**Client:** The target is an SCP2 domain-containing protein from Anaerolinea.

Target sequence: MQVQSEKFWRVEEIMQEPEKNQITQILLQAFQPEKAGGIKAVIQVELSGMNGGNYYLRIENGHLEGGEGRVEKPHLTLVSDMQTLMDILQKKSDPMNAFFQGRLQVKGDMGLAMKLIQVFKNPWS

Starting minibinder: SKDEEIIKKILKILKAALGMAAYTYQKEKLKEAEEKGASPEEIEKIKKRIQEYAKQAIEIKKELEQ

A model of the two together, with the target as the first chain:
């Protein structure tokens, strides 16, 4: 079901929520199509808490689509709350500890998770 | 901008979560393969993947500490 992709454009125009737009734009900018060959993936991202939201990414044939909302049957789901991410950025928490405590979660096809590490470049280098 | 820098670091943390999940999964697969008596070639392939993901996790952690 691809209900959210068209609504993402219209919702972005109407809602004017810069943080949500910036997350999507950074994911699109980090995508490396030359490393995505042969990957077909629907990835759900769930960020709870203030300035959070539900986002999805769809990768197919070296192309990336993204939007807001939930998808019906994602291959992978990334789950965190915004406070956990801020704690890591402030060095109050270690990302490995947060992951093993369940505050950062990855659910679904782990073989796909392994492939996706290479598809996105480091966004600051 | 500062907002973009924070969001980029958040993406890196989520990417690190993917790497830690992949590492944990491969460690579980190695344990299963050893218990089943998998071939030495299969075991060595899994061990090499574990090394790759461990190296990537260390690199991402170093980048987050900057």
């Amino acid at each position: 079901m691809q209900v959210q992709s068209e609504k993402f454009w219209r919702v972005e125009e109407i809602m004017q929520e810069p943080e949500k737009n910036q997350i999507t734009q950074i994911l699109l900018q980090a995508f490396q199509p030359e490393k995505a060959g042969g990957i077909k993936a629907v990835i759900q991202v769930e960020l709870s808490g203030m300035n959070g939201g539900n986002y999805y990414l769809r990768i197919e044939n070296g192309h990336l689509e993204g939007g807001e909302g939930r998808v019906e049957k994602p291959h992978l789901t990334l789950v965190s709350d915004m406070q956990t991410l801020m704690d890591i950025l402030q060095k109050k928490s270690d990302p490995m500890n947060a992951f093993f405590q369940g505050r950062l979660q990855v659910k679904g096809d782990m073989g796909l998770a392994m492939k996706l590490i290479q598809v996105f470049k480091n966004p600051w280098s | 901008s500062k907002d973009e820098e924070i969001i980029k670091k958040i993406l890196k943390i989520l990417k690190a979560a993917l790497g830690m999940a992949a590492y944990t999964y491969q460690k579980e697969k190695l344990k299963e393969a050893e218990e089943k008596g998998a071939s030495p070639e299969e075991i060595e392939k899994i061990k090499k993947r574990i090394q790759e993901y461990a190296k990537q996790a260390i690199e991402i952690k170093k980048e987050l500490e900057q």

**Consultant:** Every structure here is computed rather than measured, as is every verdict on whether a mutation strengthens binding, weakens it or leaves it alone.

**Client:** The first mutant changes methionine 20 to glutamine, in the binder's first helix. How does it fare?

**Consultant:** It scores below the starting design, which remains the template, the design on which mutations are made. Neither has a reliable position on the target, so contacts cannot explain the drop.

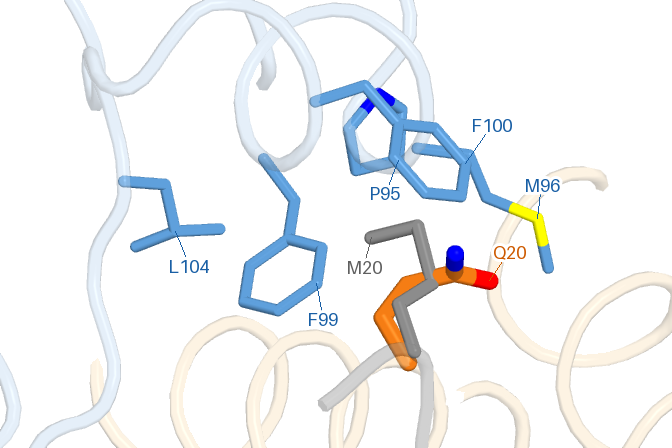
Methionine 20 to glutamine, with the old side chain gray, the new one orange, and target residues including Pro95, Met96 and Phe99 blue. Each close-up shows one of several predicted models, with close polar atoms joined by dashes; the text goes by what most predictions agree on, which may be fewer bonds.

**Client:** What about alanine 21 to leucine, next door?

**Consultant:** This also scores below the template. The binder's placement is still uncertain, so I cannot say what the larger side chain meets.

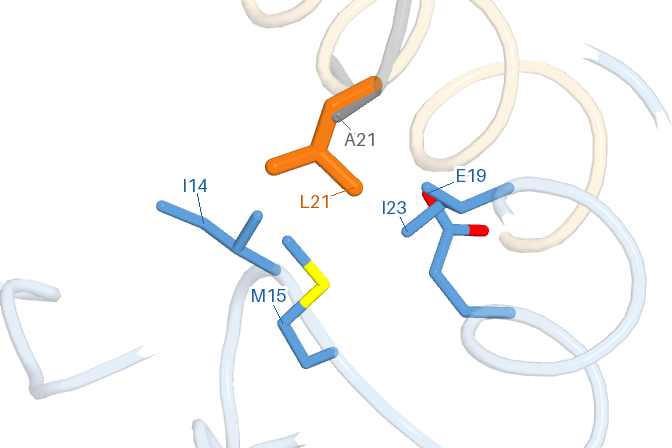
Alanine 21 to leucine, with the old binder laid onto the new pose and target Ile14, Met15, Glu19 and Ile23 shown.

**Client:** Suppose we combine leucine 11 to isoleucine and leucine 18 to alanine in the first helix with glutamate 63 to tyrosine in the second.

**Consultant:** The combination falls below the template. No dependable binding arrangement emerges, and none of the three mutations can be blamed individually.

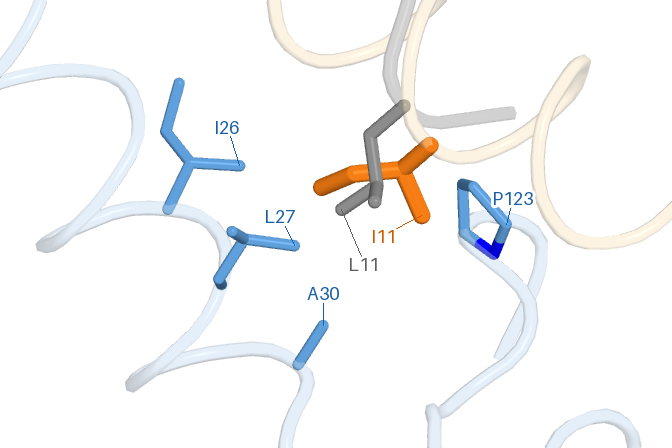
Leucine 11 to isoleucine, with target Ile26, Leu27, Ala30 and Pro123.

**Client:** And glutamine 56 to leucine, in the second helix?

**Consultant:** It scores about level with the template and is not kept. Swapping a polar side chain for a hydrophobic one here leaves the docking unresolved.

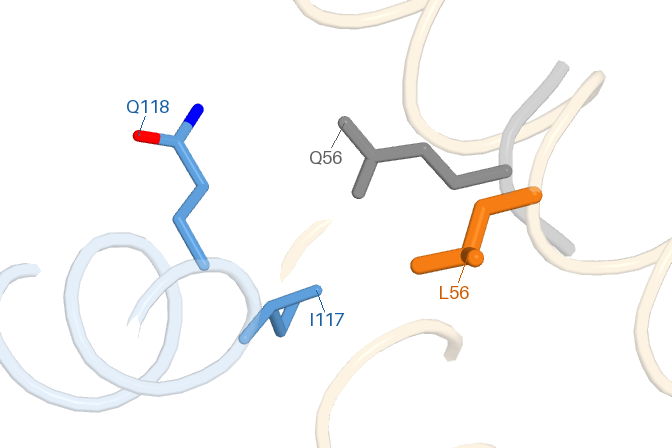
Glutamine 56 to leucine, with target Ile117 and Gln118.

**Client:** Back in the first helix, what does isoleucine 10 to leucine do?

**Consultant:** That mutant comes in below the template. Only the side chain's branching changes, and without a trustworthy complex the reason stays open.

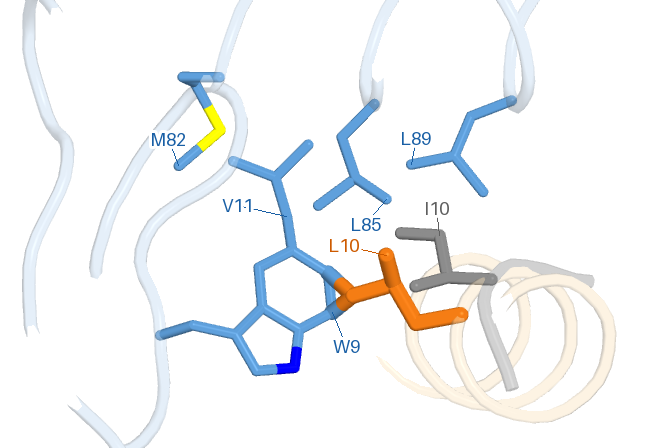
Isoleucine 10 to leucine, with target residues including Met82, Leu85 and Leu89.

**Client:** Further along that helix is Tyr25, whose contacts are likewise undefined. How about tyrosine 25 to tryptophan?

**Consultant:** It scores far above the template and replaces it. The binder now has a well-defined predicted position, with its Trp25 resting against target Met110. The broad indole ring probably gives that flexible, hydrophobic methionine enough surface to anchor the helix.

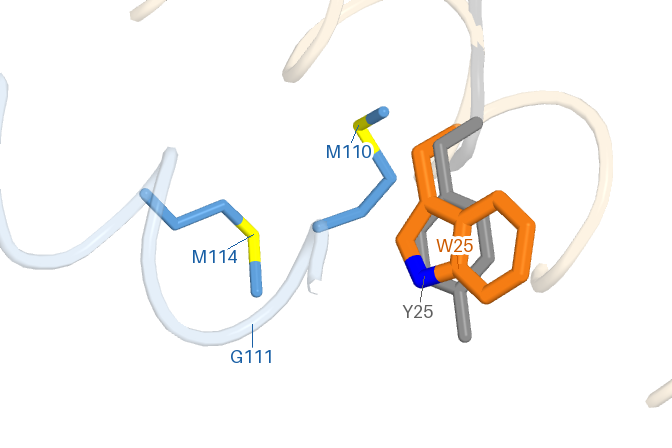
Tyrosine 25 to tryptophan, with target Met110, Gly111 and Met114.

**Client:** At that same contact with target Met110, what if we change tryptophan 25 to leucine?

**Consultant:** The result is far below the template, and the defined placement is lost. Since neither leucine nor tyrosine does what tryptophan does, the size and shape of the double ring seem to matter beyond simply being hydrophobic or aromatic. The binder keeps Trp25.

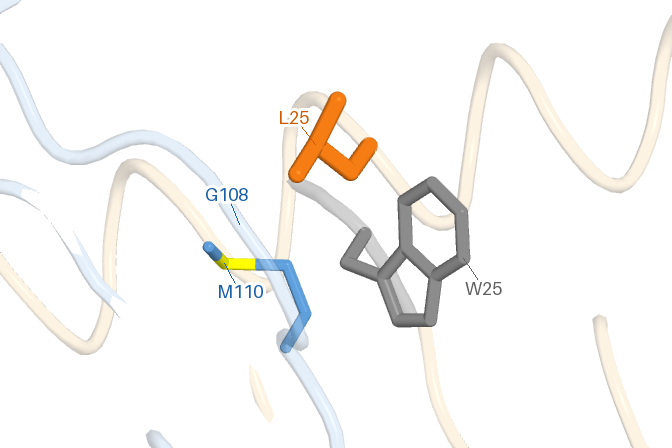
Tryptophan 25 to leucine, with target Gly108 and Met110.

**Client:** Now take isoleucine 6 to leucine, threonine 24 to valine and lysine 62 to glutamate. Binder Ile6 grazes target Leu89, Thr24 brushes target Phe99 and Phe100, and Lys62 has no consistent partner.

**Consultant:** Together they score much like the template, which stays. Binder Val24 now leans on target Phe100, while Leu6 still only grazes target Leu89 and Glu62 finds no lasting contact. The added packing brings no net gain in this combination.

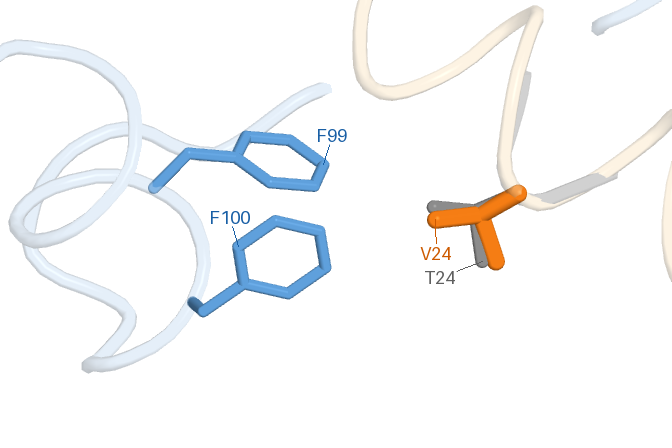
Threonine 24 to valine, with target Phe99 and Phe100.

**Client:** Binder Ala22 sits against target Met114. What happens with alanine 22 to serine?

**Consultant:** It scores far below the template, and the binder no longer docks convincingly. A likely reason is that the hydroxyl must give up water to enter a hydrophobic patch with no good hydrogen-bond partner.

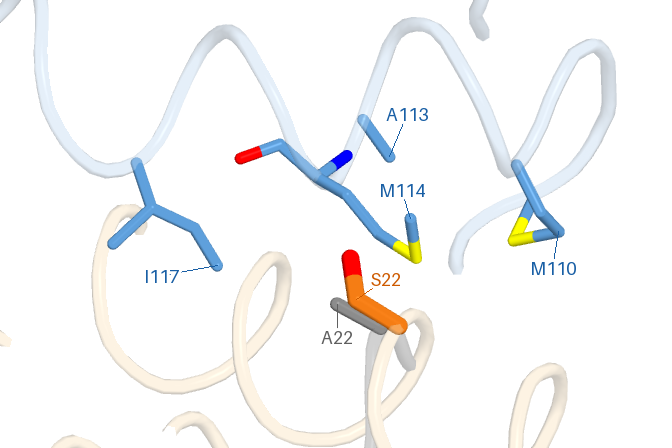
Alanine 22 to serine, with target Met110, Ala113, Met114 and Ile117.

**Client:** And leucine 18 to phenylalanine? That leucine nestles among target Leu78, Val106 and Ala113.

**Consultant:** This lands far below the template too, with no reliable placement. The side chain is still hydrophobic, so I suspect shape: a rigid, wider ring may not fit where the leucine does.

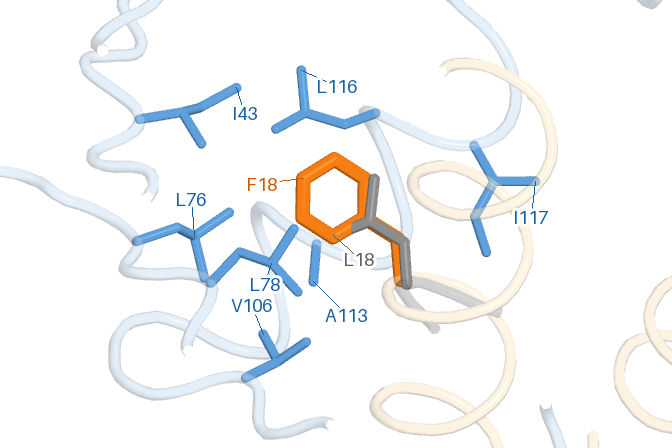
Leucine 18 to phenylalanine, with target residues including Leu78, Val106 and Ala113.

**Client:** Binder Met20 lies across target Pro95, Met96 and Phe99. How does methionine 20 to leucine do?

**Consultant:** Far below the template, and the binder's position becomes uncertain. In this template, the flexible, unbranched methionine may follow that surface in a way the shorter, branched leucine cannot.

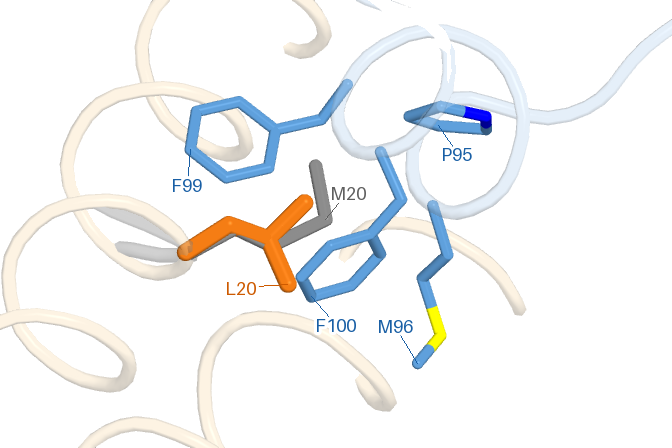
Methionine 20 to leucine, with target Pro95, Met96, Phe99 and Phe100.

**Client:** Consider alanine 17 to lysine with tyrosine 53 to lysine. The alanine touches target Leu104, and the tyrosine reaches from the second helix to target Met114 and Ile117.

**Consultant:** The pair scores far below the template and has no settled position on the target. Both mutations put a charge where there is hydrophobic packing, which is probably costly, but either or both could be responsible.

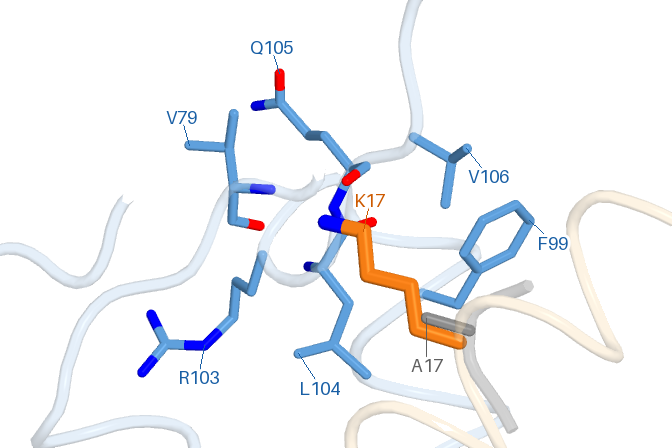
Alanine 17 to lysine, with the mutant laid onto the earlier design's pose and target residues including Phe99, Leu104 and Val106.

**Client:** What about lysine 15 to arginine? The lysine hydrogen-bonds to the backbone of target Ile117 and Phe120 and lies against target Ile117 and Asn122.

**Consultant:** It scores below the template. Arginine keeps the bond to target Phe120, loses the one to Ile117, and rests on Phe120 and Lys121. The binder shifts, gaining hydrogen bonds to target Asn51 and Tyr55, but its Leu18 leaves target Leu78 and its Met20 leaves target Pro95. The bulkier charged group may fit only by displacing useful packing.

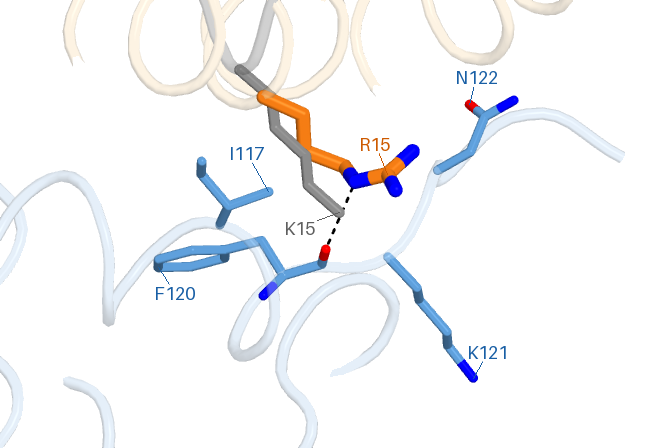
Lysine 15 to arginine, with target Ile117, Phe120, Lys121 and Asn122.

**Client:** Return to binder Ala22, against target Met114. What does alanine 22 to leucine give?

**Consultant:** A mutant that scores above the template and takes its place. Binder Leu22 reaches target Met110, Ala113, Met114 and Ile117. The binder shifts, trading some contacts with target Ile26 and Leu104 for others with Asn51 and Tyr55, and its Asp3 comes near target Glu68. Leucine apparently fills a hydrophobic patch that alanine underfills and serine suits poorly.

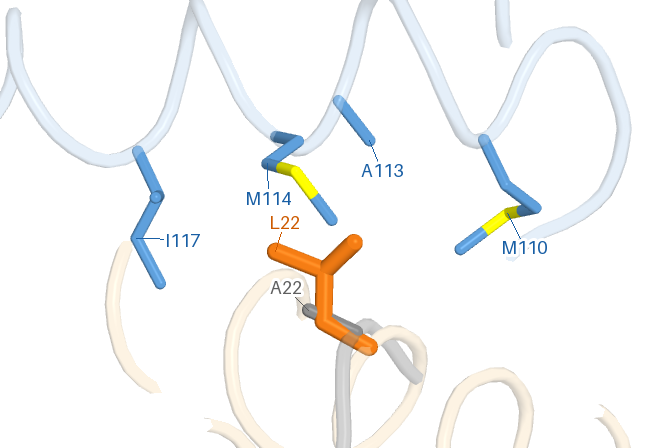
Alanine 22 to leucine, with target Met110, Ala113, Met114 and Ile117.

**Client:** Binder Glu52, in the second helix, makes no persistent contact with the target. How about glutamate 52 to lysine?

**Consultant:** That drops far below the template. The lysine has no steady partner either, yet binder Met20 loses contact with target Phe100, and binder Glu63 with target Ser125. Local contacts do not explain this; the charge reversal might disturb the binder's own helices or its longer-range electrostatics.

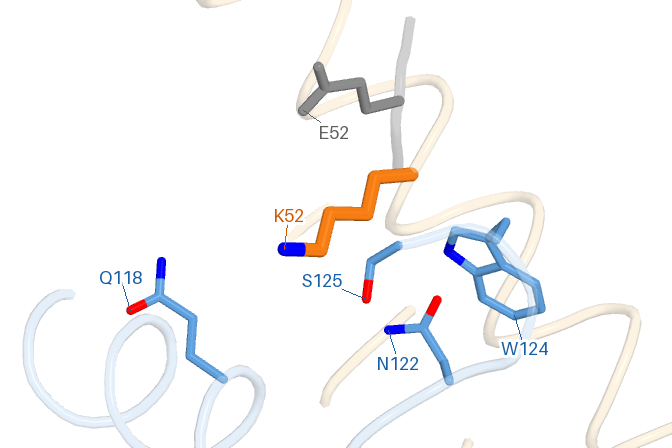
Glutamate 52 to lysine, with target Gln118, Asn122, Trp124 and Ser125.

**Client:** Next are aspartate 3 to asparagine and lysine 12 to alanine. The aspartate touches and hydrogen-bonds to target Tyr55, close to the similarly charged Glu68. The lysine contacts target Ile26, Leu89, Pro123 and Trp124, with a backbone hydrogen bond to that tryptophan.

**Consultant:** The pair scores above the template, and both are carried forward. Binder Asn3 just brushes target Gln22, and Ala12 stays against target Pro123 and Trp124. The binder shifts so that its Glu4 and Ile7 meet target Ile26 and its Lys8 meets target Pro123, giving up contacts with target Asn51, Tyr55 and Met86. Relieved charge repulsion or a closer fit around the small alanine could help, but their effects cannot be separated.

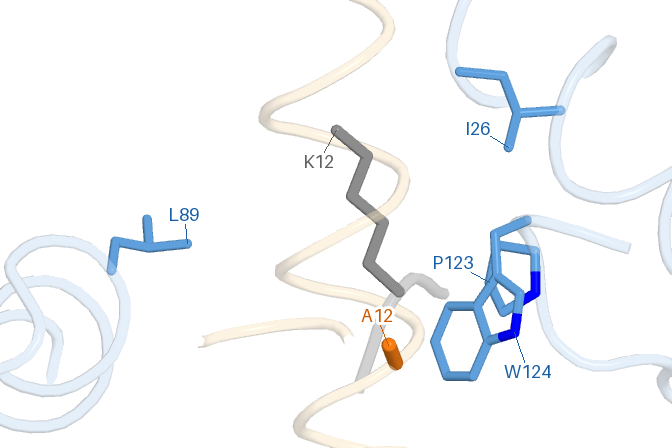
Lysine 12 to alanine, with target Ile26, Leu89, Pro123 and Trp124.

**Client:** What of alanine 16 to leucine, methionine 20 to leucine and lysine 61 to valine together? The alanine touches target Pro95, the methionine target Met96, Phe99 and Phe100, and the lysine target Asp94.

**Consultant:** This mutant comes out above the template and succeeds it. Binder Leu16 rests on target Pro95, Leu20 on target Met96 and Phe99, and Val61 on target Met96. Binder Leu11 takes over from Ala12 against target Pro123, and binder Tyr23 loses target Phe100. The three new side chains plausibly form a joint hydrophobic surface. Leu20 alone scores far below an earlier template, so its effect may depend on its neighbors, or the other mutations may outweigh it.

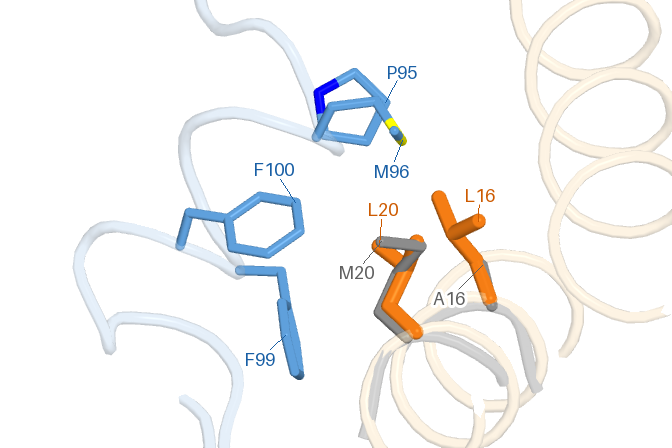
Methionine 20 to leucine and alanine 16 to leucine, with target Pro95, Met96, Phe99 and Phe100.

**Client:** Binder Ala21 is tucked against target Phe99 and Val106. What does alanine 21 to serine do?

**Consultant:** It roughly ties with the template and is not adopted. Serine keeps both contacts, though binder Ala17 loses target Leu104. Small size may count for more than polarity here, which would fit leucine's lower showing in the starting design.

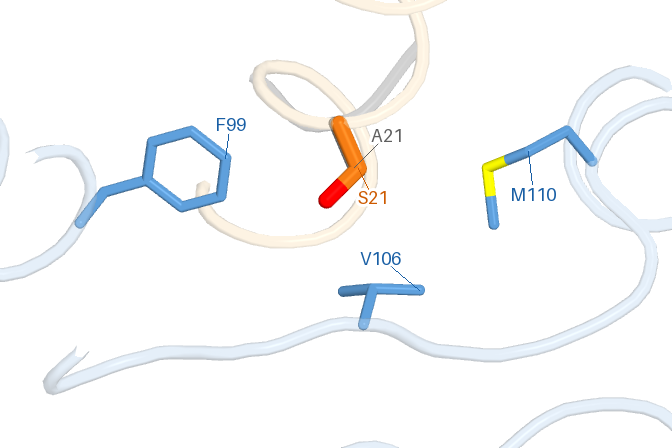
Alanine 21 to serine, with target Phe99, Val106 and Met110.

**Client:** And threonine 24 to serine, where the threonine skims target Phe99 and Phe100?

**Consultant:** It scores about the same, so the template stands. Serine skims the same rings, suggesting that threonine's methyl group contributes little at this edge of the interface.

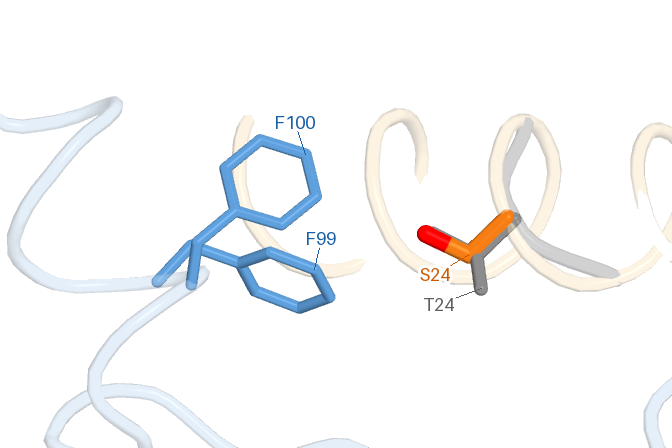
Threonine 24 to serine, with target Phe99 and Phe100.

**Client:** Which design is best overall?

**Consultant:** The binder carrying Asn3, Ala12, Leu16, Leu20, Leu22, Trp25 and Val61. It scores far above the starting design, and its interface is predicted with confidence.

Its sequence: SKNEEIIKKILAILKLALGLALYTWQKEKLKEAEEKGASPEEIEKIKKRIQEYAKQAIEIVKELEQ

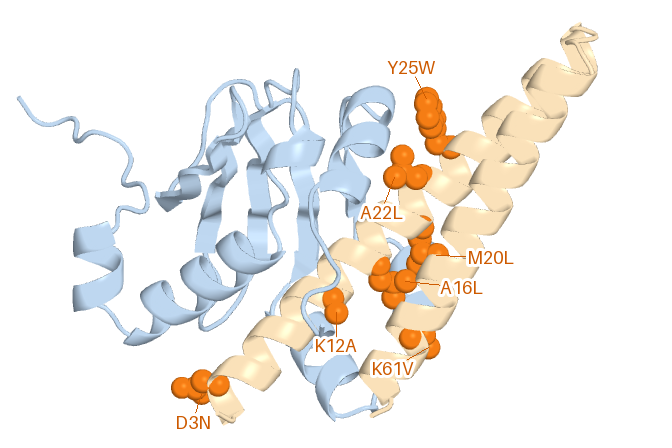
The whole final complex, with the target pale blue, the binder pale orange, and side chains that differ from the start as orange spheres.

**Client:** So what does this target want from a binder?

**Consultant:** The predictions favor a helix with a closely fitted hydrophobic face. The clearest gains come from binder Trp25, a large ring against target Met110 and Met114, and Leu22, an aliphatic side chain among target Met110, Ala113, Met114 and Ile117.

Along that helix, binder Ile7 and Leu11 cover target Ile26, Ile10 and Ile13 meet target Leu89, and Leu14 meets target Leu78. Binder Leu16 and Leu20, joined by Val61 and Leu64 from the second helix, cover the target's Pro95, Met96 and Phe99 patch. Binder Lys15 adds hydrogen bonds to the target's Phe120 backbone and Asn122, and is preferred to arginine.

On the binder, the predictions also favor leucine at 18 and a small residue at 21, while 24 tolerates modest changes. They argue against serine at 22, phenylalanine at 18, leucine or tyrosine at 25, lysines at 17 and 53 together, and lysine in place of Glu52, even though that residue has no steady partner on the target. Leucine at 20 is supported only alongside its companion mutations.